# Tuning a minibinder against an archease domain protein

The target is an archease domain-containing protein from Actinomycetes, possibly a single domain of the full protein: MMTAADPTSGRDRAERGHRALPHTADLRIEAWAPTREGCLAEAVAATVEAFADPAGARPSREHLVELGGAGAEDRLVALLDEVVYRLDSAGEVPVATEVTWLPEGLRVRLAMADAASLAVTGAVPKAVTWHRLEFGGGPSGWRCAVTLDV

The starting design is a minibinder of 76 residues: RERERFRIRLRLEERRDEDDGERRPVLVPEVEFDGADHLAVLAAAHARLRAFAAEHPSIGQREIRDARHAIYDAVR

The predicted pose of the binder on its target:
Amino acid sequence: MMTAADPTSGRDRAERGHRALPHTADLRIEAWAPTREGCLAEAVAATVEAFADPAGARPSREHLVELGGAGAEDRLVALLDEVVYRLDSAGEVPVATEVTWLPEGLRVRLAMADAASLAVTGAVPKAVTWHRLEFGGGPSGWRCAVTLDV
Amino acid sequence: RERERFRIRLRLEERRDEDDGERRPVLVPEVEFDGADHLAVLAAAHARLRAFAAEHPSIGQREIRDARHAIYDAVR
């Protein structure tokens, strides 16, 4: 079919077009710290730094949020998904993060900057995935690795 | 006495994509809660979505994310 630009064309509405087909690109981040809470804070930093330079950012808002999750991996995903959610819904990113581990989940303090105020340095994460998800540790320290759909 | 004061149902629909006319899966959550702790609802939502993703590997991560965010909107 070849007549996409003909204004007198009758009933076929698909005159011309193109599109990119959906595909998933992956980015993998790693974070570590002496404590599980510190490791979670580093994972937030790694998620932001995957696409933006937070150096010199001035936070303009602060949020205290509670997140659910039965285990460490669930809580890691919940936390990073909160970052993606706030970026998508409000255009803001955390530039400082404090995590408190609760029996039933996390309490997280997020100091937010407008995403538009940061220099873009990479592809913006669109989703946190369960693919090859790792989060574990002990007395010698904590580590996580997360695959992001970008 | 009921321990669970909420229900989360996940329904898979196929919807025609407006851009290319292809049918694509959309994961539609239905959330009902009555006085339940929102933290408990969010924890259950994560568990349900993880289990669902494991059982339906053809569902993309963005569809899972969108369902999770819809639950956030409903609970918050």

The site on the target includes a helix bearing Glu73, Asp74, Asp81, Glu82, Tyr85 and Asp88. Nearby, a strand with Glu66 and Leu67 runs into a loop at Gly68 and Gly69. The target's stretches from Leu102 to Gly105 and from Lys126 to Trp130 make up most of the remaining surface.

All structures here are modeled, so read every effect on binding as a prediction, not a measurement. Each variant adds binder mutations to the best design so far, beginning with a design that has no reliable placement on the target.

1. L39E, in the binder's first helix, makes predicted binding weaker. A hydrophobic leucine becomes a charged glutamate, but neither version settles convincingly on the target, so there are no contacts to explain the loss. Leu39 stays.

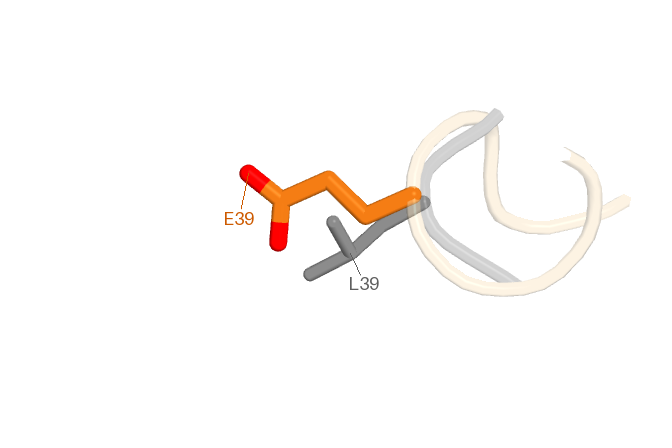
L39E, with the old binder laid onto the new pose and no target residue near enough to draw; close-ups show the old side chain in gray, the new one in orange and target residues in blue. In every panel, a dashed line is a polar contact in that particular model; a bond that most other predictions lack is treated as absent in the text.

2. With R65M, in the second helix, predicted affinity falls. Methionine keeps much of arginine's length and drops its positive charge, which could matter against an acidic site. That is only a guess, since the binder's placement is uncertain before and after. Arg65 is kept.

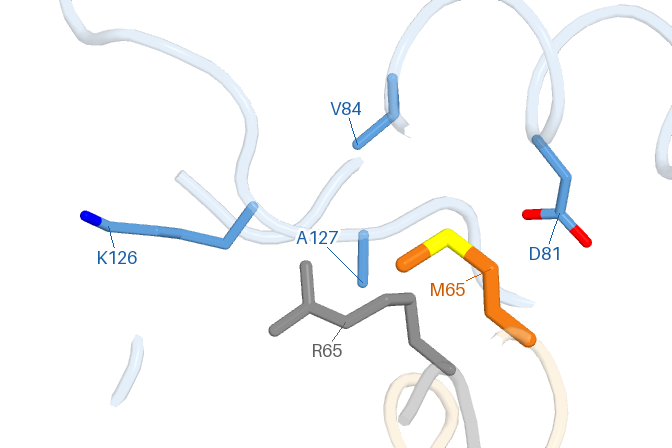
R65M, shown with target residues Asp81, Val84, Lys126 and Ala127.

3. H46E, in the first helix, comes out far ahead in the prediction. The binder now takes up a well-defined position, with its Glu46 resting against the target's Gly68. Glycine leaves the backbone exposed, and a flexible side chain with a polar tip may suit that surface, though this contact hardly explains so large a gain. The variant becomes the best design so far.

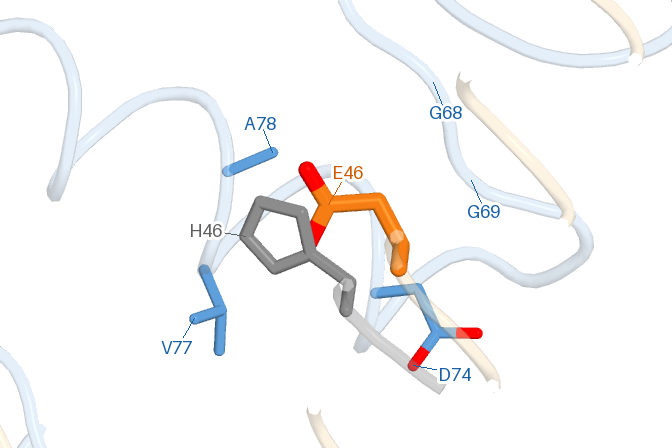
H46E, shown with target residues Gly68, Gly69, Asp74, Val77 and Ala78.

4. A40R and E46L in the first helix, together with H69Y in the second, make predicted binding much weaker. Beforehand, the binder's Ala40 grazes target Glu104, its Glu46 meets target Gly68, and its His69 lies against target Glu82 and Tyr85. Afterward the model cannot place the binder reliably. No single mutation can be blamed, and all three are dropped.

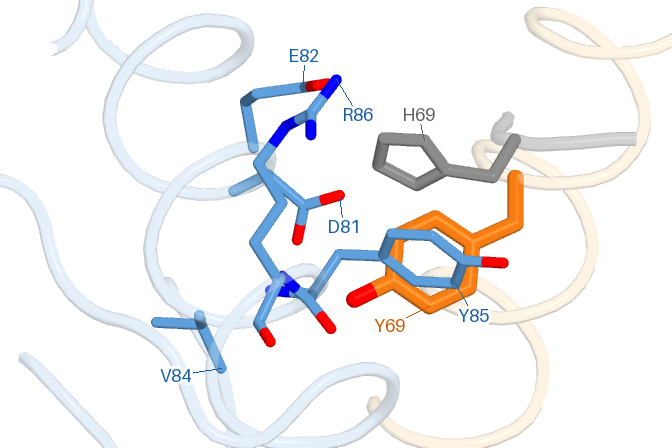
H69Y, with the variant laid onto the earlier design's pose, near target residues Asp81, Glu82 and Tyr85.

5. Predicted affinity falls sharply with E46M. Where glutamate touches the target's Gly68, methionine lies against its Gly69, Asp74 and Ala78. The binder's Leu39 also loses touch with target Gly105, while its Asp37 escapes a close approach to the like-charged target Glu104. A hydrophobic side chain here may shift the first helix unfavorably, so Glu46 stays.

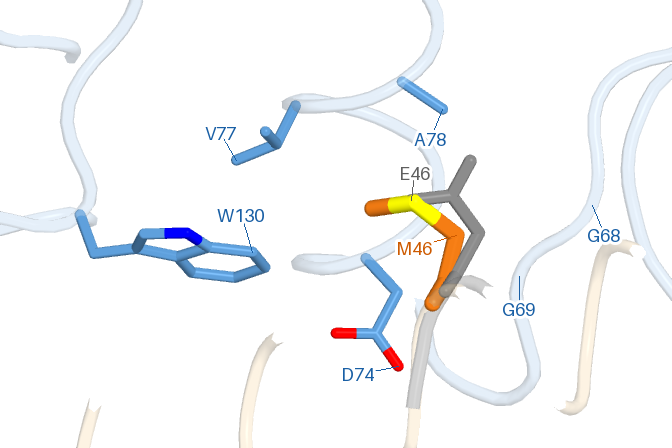
E46M, shown with target residues Gly68, Gly69, Asp74 and Ala78.

6. E46V comes out far behind in the prediction. The short, branched valine touches target Asp74 instead of Gly68. New contacts appear, from binder Ala43 to target Gly68 and from binder Arg68 to target Ala78, including a hydrogen bond to that alanine's backbone, but they do not compensate. Together with methionine, this suggests that hydrophobic packing cannot replace Glu46, which is retained.

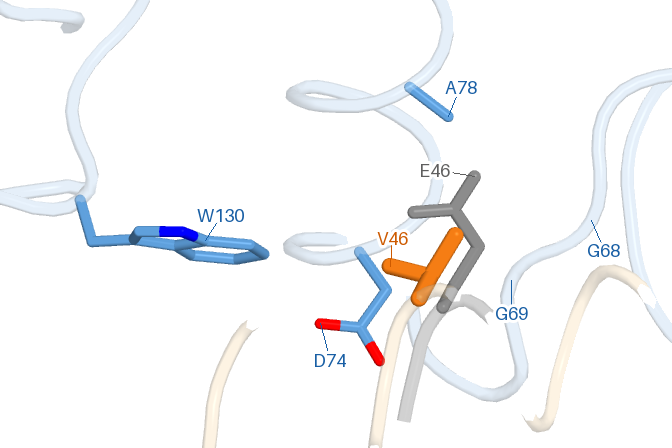
E46V, shown with target residues Gly68, Gly69, Asp74 and Ala78.

7. Y72T, near the end of the second helix, leaves predicted binding much weaker. The binder's Tyr72 leans on target Leu67 and hydrogen bonds to the backbone of target Gly68. Threonine also carries a hydroxyl, but is probably too short to do either job, and the binder loses its defined position. Tyr72 stays.

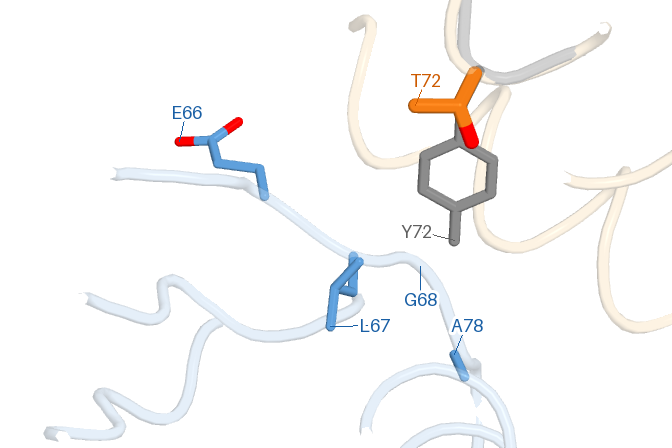
Y72T, with the variant laid onto the earlier design's pose, near target residues Glu66, Leu67, Gly68 and Ala78.

8. L39F leaves predicted affinity about the same. The binder's Leu39 sits against the target's Leu102, Glu104 and Gly105, and phenylalanine keeps these partners while also reaching target Glu66. There seems to be room for a larger hydrophobic group, but no clear reward for it. Leucine is carried forward.

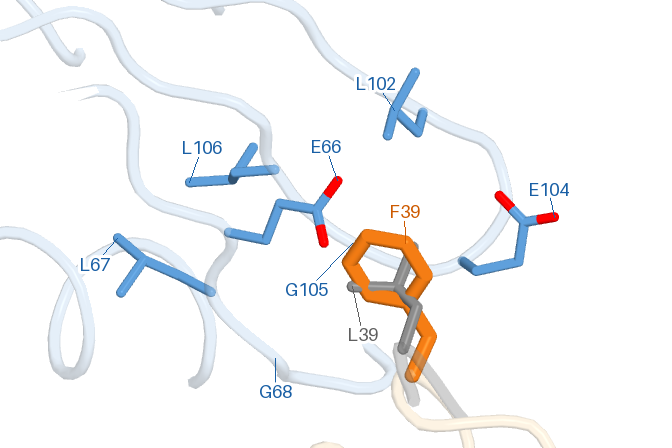
L39F, shown with target residues Glu66, Leu102, Glu104 and Gly105.

9. With R50Q, in the first helix, predicted affinity falls steeply. The binder's Arg50 forms salt bridges with target Glu73 and Asp74 and lies against target Trp130. Glutamine is shorter and neutral, and the variant has no dependable pose. Arginine probably suits this spot because it supplies both charge for the acids and a long surface for the ring, and it is kept.

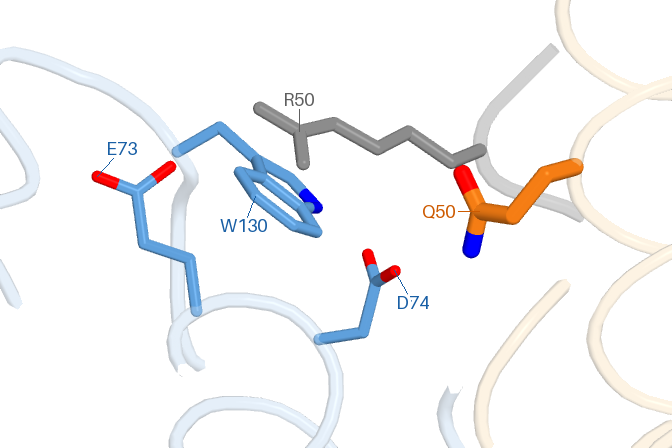
R50Q, shown with target residues Glu73, Asp74 and Trp130.

10. L39P lands far behind in the prediction and is dropped. Proline keeps the contact with target Glu104 but gives up target Leu102 and Gly105. Neighbors shift too: binder Leu42 picks up target Glu66, binder Ala43 leaves target Gly69, and binder Asp37 is no longer close to target Glu104. Proline likely lacks the reach of leucine or phenylalanine, and its rigid ring may alter the start of the helix.

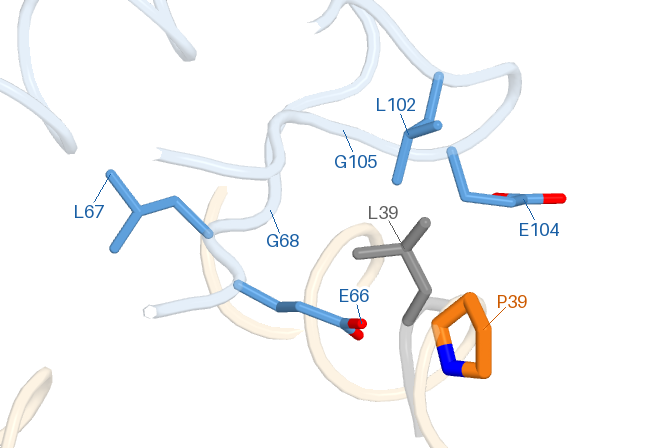
L39P, shown with target residues Glu66, Leu102, Glu104 and Gly105.

11. Predicted binding is much weaker with Y72V. Valine cannot reproduce the tyrosine's hydrogen bond to target Gly68 and offers less surface to target Leu67, and no trustworthy pose remains. Small polar and small hydrophobic replacements both fare badly, suggesting that the reach of the ring and its hydroxyl matters. Tyr72 remains.

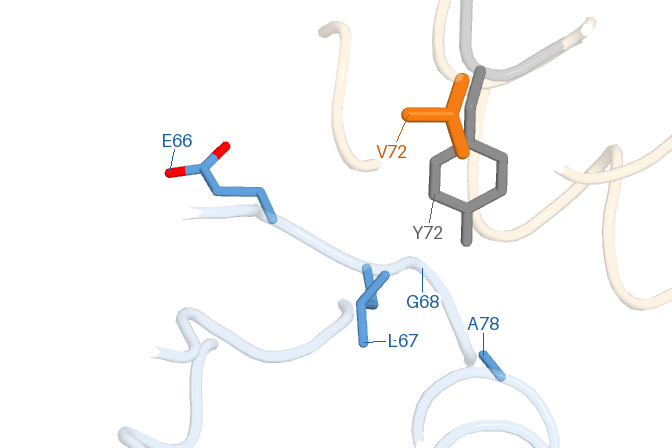
Y72V, with the variant laid onto the earlier design's pose, near target residues Glu66, Leu67, Gly68 and Ala78.

12. L39Y, Y72Q and R76W arrive together, and predicted affinity falls a long way. Replacing Arg76, at the binder's tail, removes a positive charge close to target Arg86, which could be helpful alone. But the variant also replaces the leucine beside target Leu102 and the tyrosine on target Leu67 and Gly68, and its placement becomes uncertain. Losing Tyr72 is a plausible cause, although it is not isolated here. None of the three is kept.

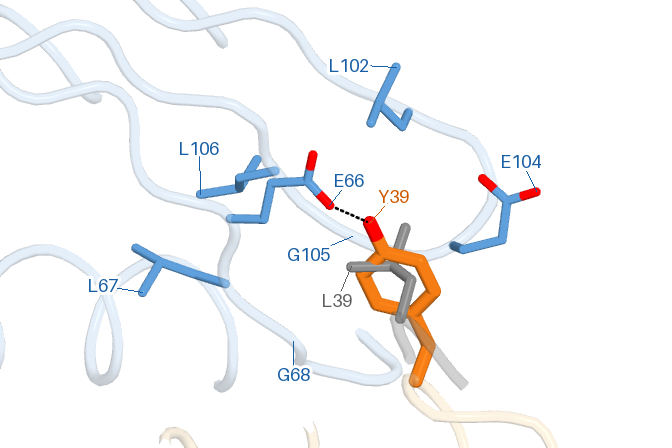
L39Y, shown with target residues Glu66, Leu102, Glu104 and Gly105.

13. Q61M, in the second helix, makes predicted binding stronger. The binder's Gln61 touches target Thr129, and methionine holds that contact while adding target Trp130. Its flexible, sulfur-containing side chain is a good partner for aromatic rings, which probably accounts for the gain. The best design so far now carries H46E and Q61M.

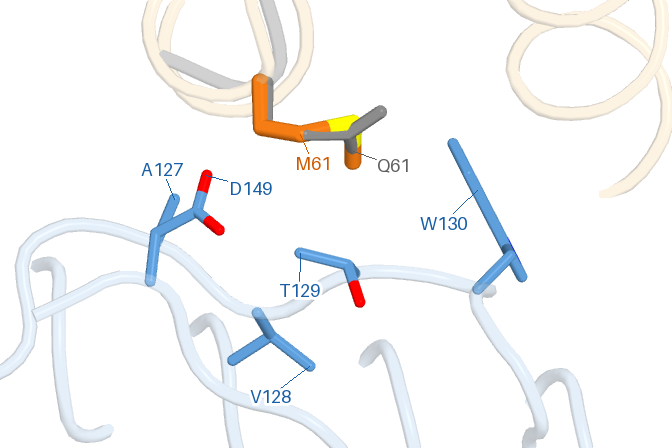
Q61M, shown with target residues Ala127, Val128, Thr129 and Trp130.

14. With F6I and D34E in the binder's strands and A40R in its first helix, predicted affinity rises. Neither strand position has a lasting target contact before or after. Binder Ala40 makes a backbone hydrogen bond to target Glu104, whereas Arg40 lies along that glutamate and forms a salt bridge with it. Binder Leu39 also gains target Glu66, and binder Glu46 gains target Gly69. The new charge pair is an appealing explanation, but the credit belongs to the set, and all three mutations are carried forward.

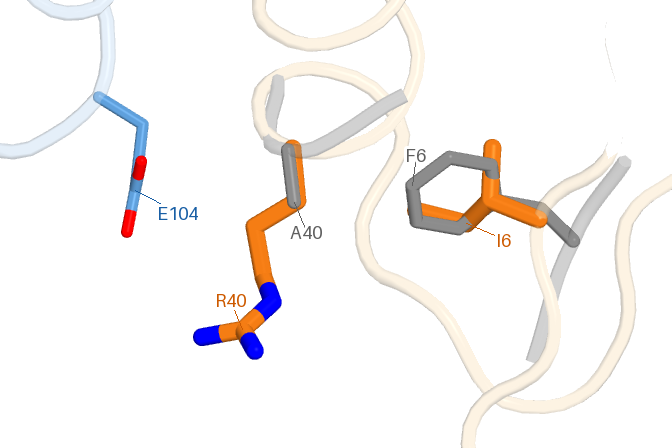
A40R and F6I, shown with target residue Glu104.

15. The combination of L39A, H69Y and Y72R comes out far behind in the prediction. In the best design so far, Leu39 meets target Glu66 and Leu102, His69 hydrogen bonds to target Asp81 and rests on target Glu82 and Tyr85, and Tyr72 holds target Leu67 and Gly68. With all three replaced, the binder has no settled position. The damage cannot be divided among them, and the set is discarded.

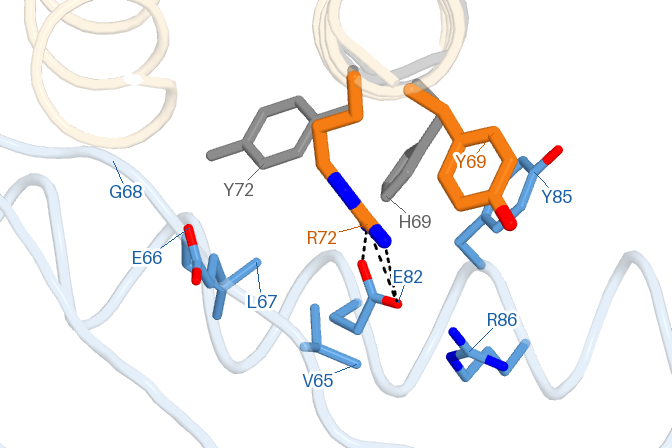
Y72R and H69Y, shown with target residues Leu67, Gly68, Glu82 and Tyr85.

16. H38R, early in the first helix, leaves predicted binding essentially unchanged. The binder's His38 has no persistent partner on the target, and arginine only brushes target Glu66. Opposite charges apparently add little when they meet so loosely. His38 stays.

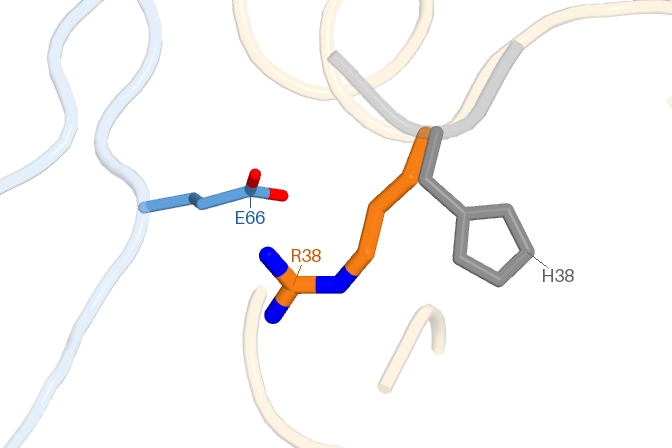
H38R, shown with target residue Glu66.

17. D37S, in the loop before the first helix, comes out level in the prediction. The binder's Asp37 lies near target Glu104 in an earlier design, but here neither aspartate nor serine engages the target consistently. There may be little repulsion left to relieve, and the mutation is not adopted.

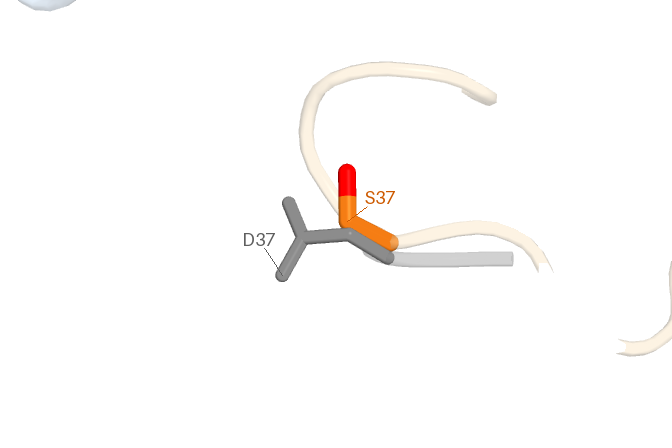
D37S, with no target residue near enough to draw.

18. Predicted affinity holds steady with A51R, in the first helix. Although it is next to the binder's Arg50, this position makes no regular target contact as alanine or arginine. Binder Leu39 trades target Glu66 for Gly105, with no evident net effect. Positive charge without a partner seems to bring nothing, and Ala51 is kept.

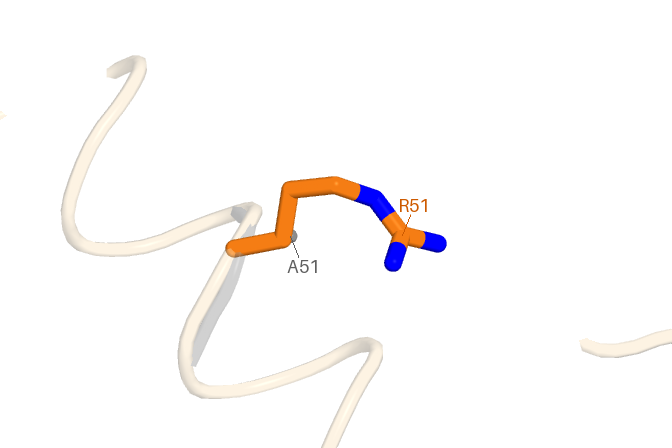
A51R, with no target residue near enough to draw.

19. F33Y in the second strand, with H38R and A54E in the first helix, leaves predicted binding about where it is. Binder positions 33 and 54 have no steady contact with the target in either form, and Arg38 again just skims target Glu66. The hydrogen bond from binder His69 to target Asp81 disappears without an obvious cost, hinting that it is dispensable in this setting. These mutations are not carried forward.

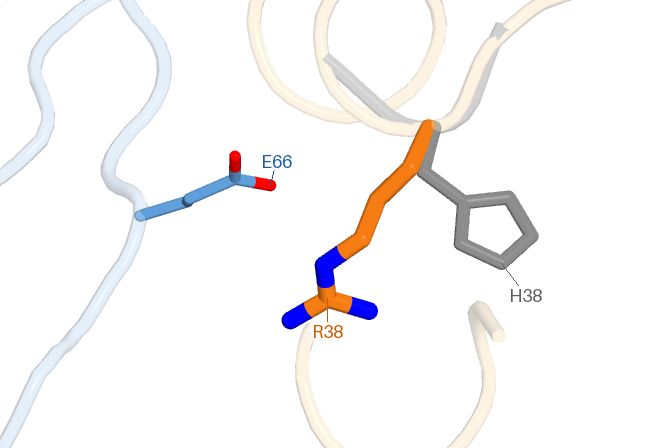
H38R, shown with target residue Glu66.

The best design overall is variant 14, which carries F6I, D34E, A40R, H46E and Q61M. It comes out far ahead of the start in the prediction and has a confidently modeled interface.

Its sequence is: RERERIRIRLRLEERRDEDDGERRPVLVPEVEFEGADHLRVLAAAEARLRAFAAEHPSIGMREIRDARHAIYDAVR

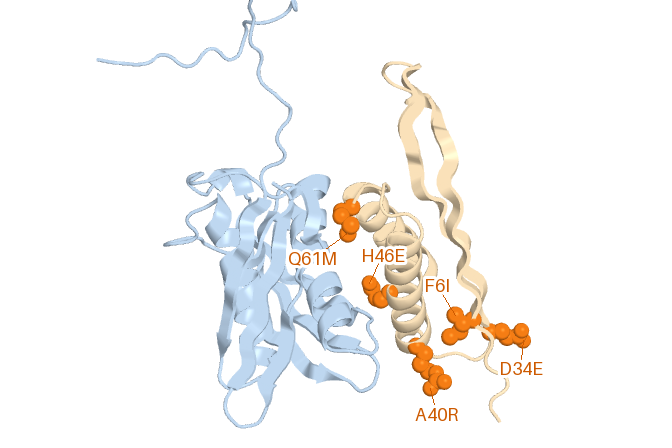
The whole final complex, with the target in pale blue, the binder in pale orange and the side chains that differ from the start as orange spheres.

Against this target, the predictions favor two helices that bring arginines directly onto acidic residues. The clearest case is binder Arg50, which pairs with target Glu73 and Asp74. Binder Arg40 pairs with target Glu104, though it is never tested alone. In the final model, binder Arg62 and Arg65 also form salt bridges with target Asp88, and binder Arg68 with target Asp81, while binder His69 rests on target Glu82 and Tyr85.

Around those charges, the predictions favor glutamate at binder position 46, against the target's Gly68 and Gly69, even though target Asp74 is close by and the contacts do not fully explain the preference. They also favor tyrosine at 72 to reach target Leu67 and the Gly68 backbone, methionine at 61 against target Trp130, and a sizable hydrophobic residue, leucine or phenylalanine, at 39 beside target Leu102.

The changes to avoid, by the same predictions, are histidine or hydrophobic replacements at 46, small side chains at 72, neutral glutamine at 50 and proline at 39. Extra arginines that find no firm partner, as at 38 and 51, are expected to leave binding much as it is.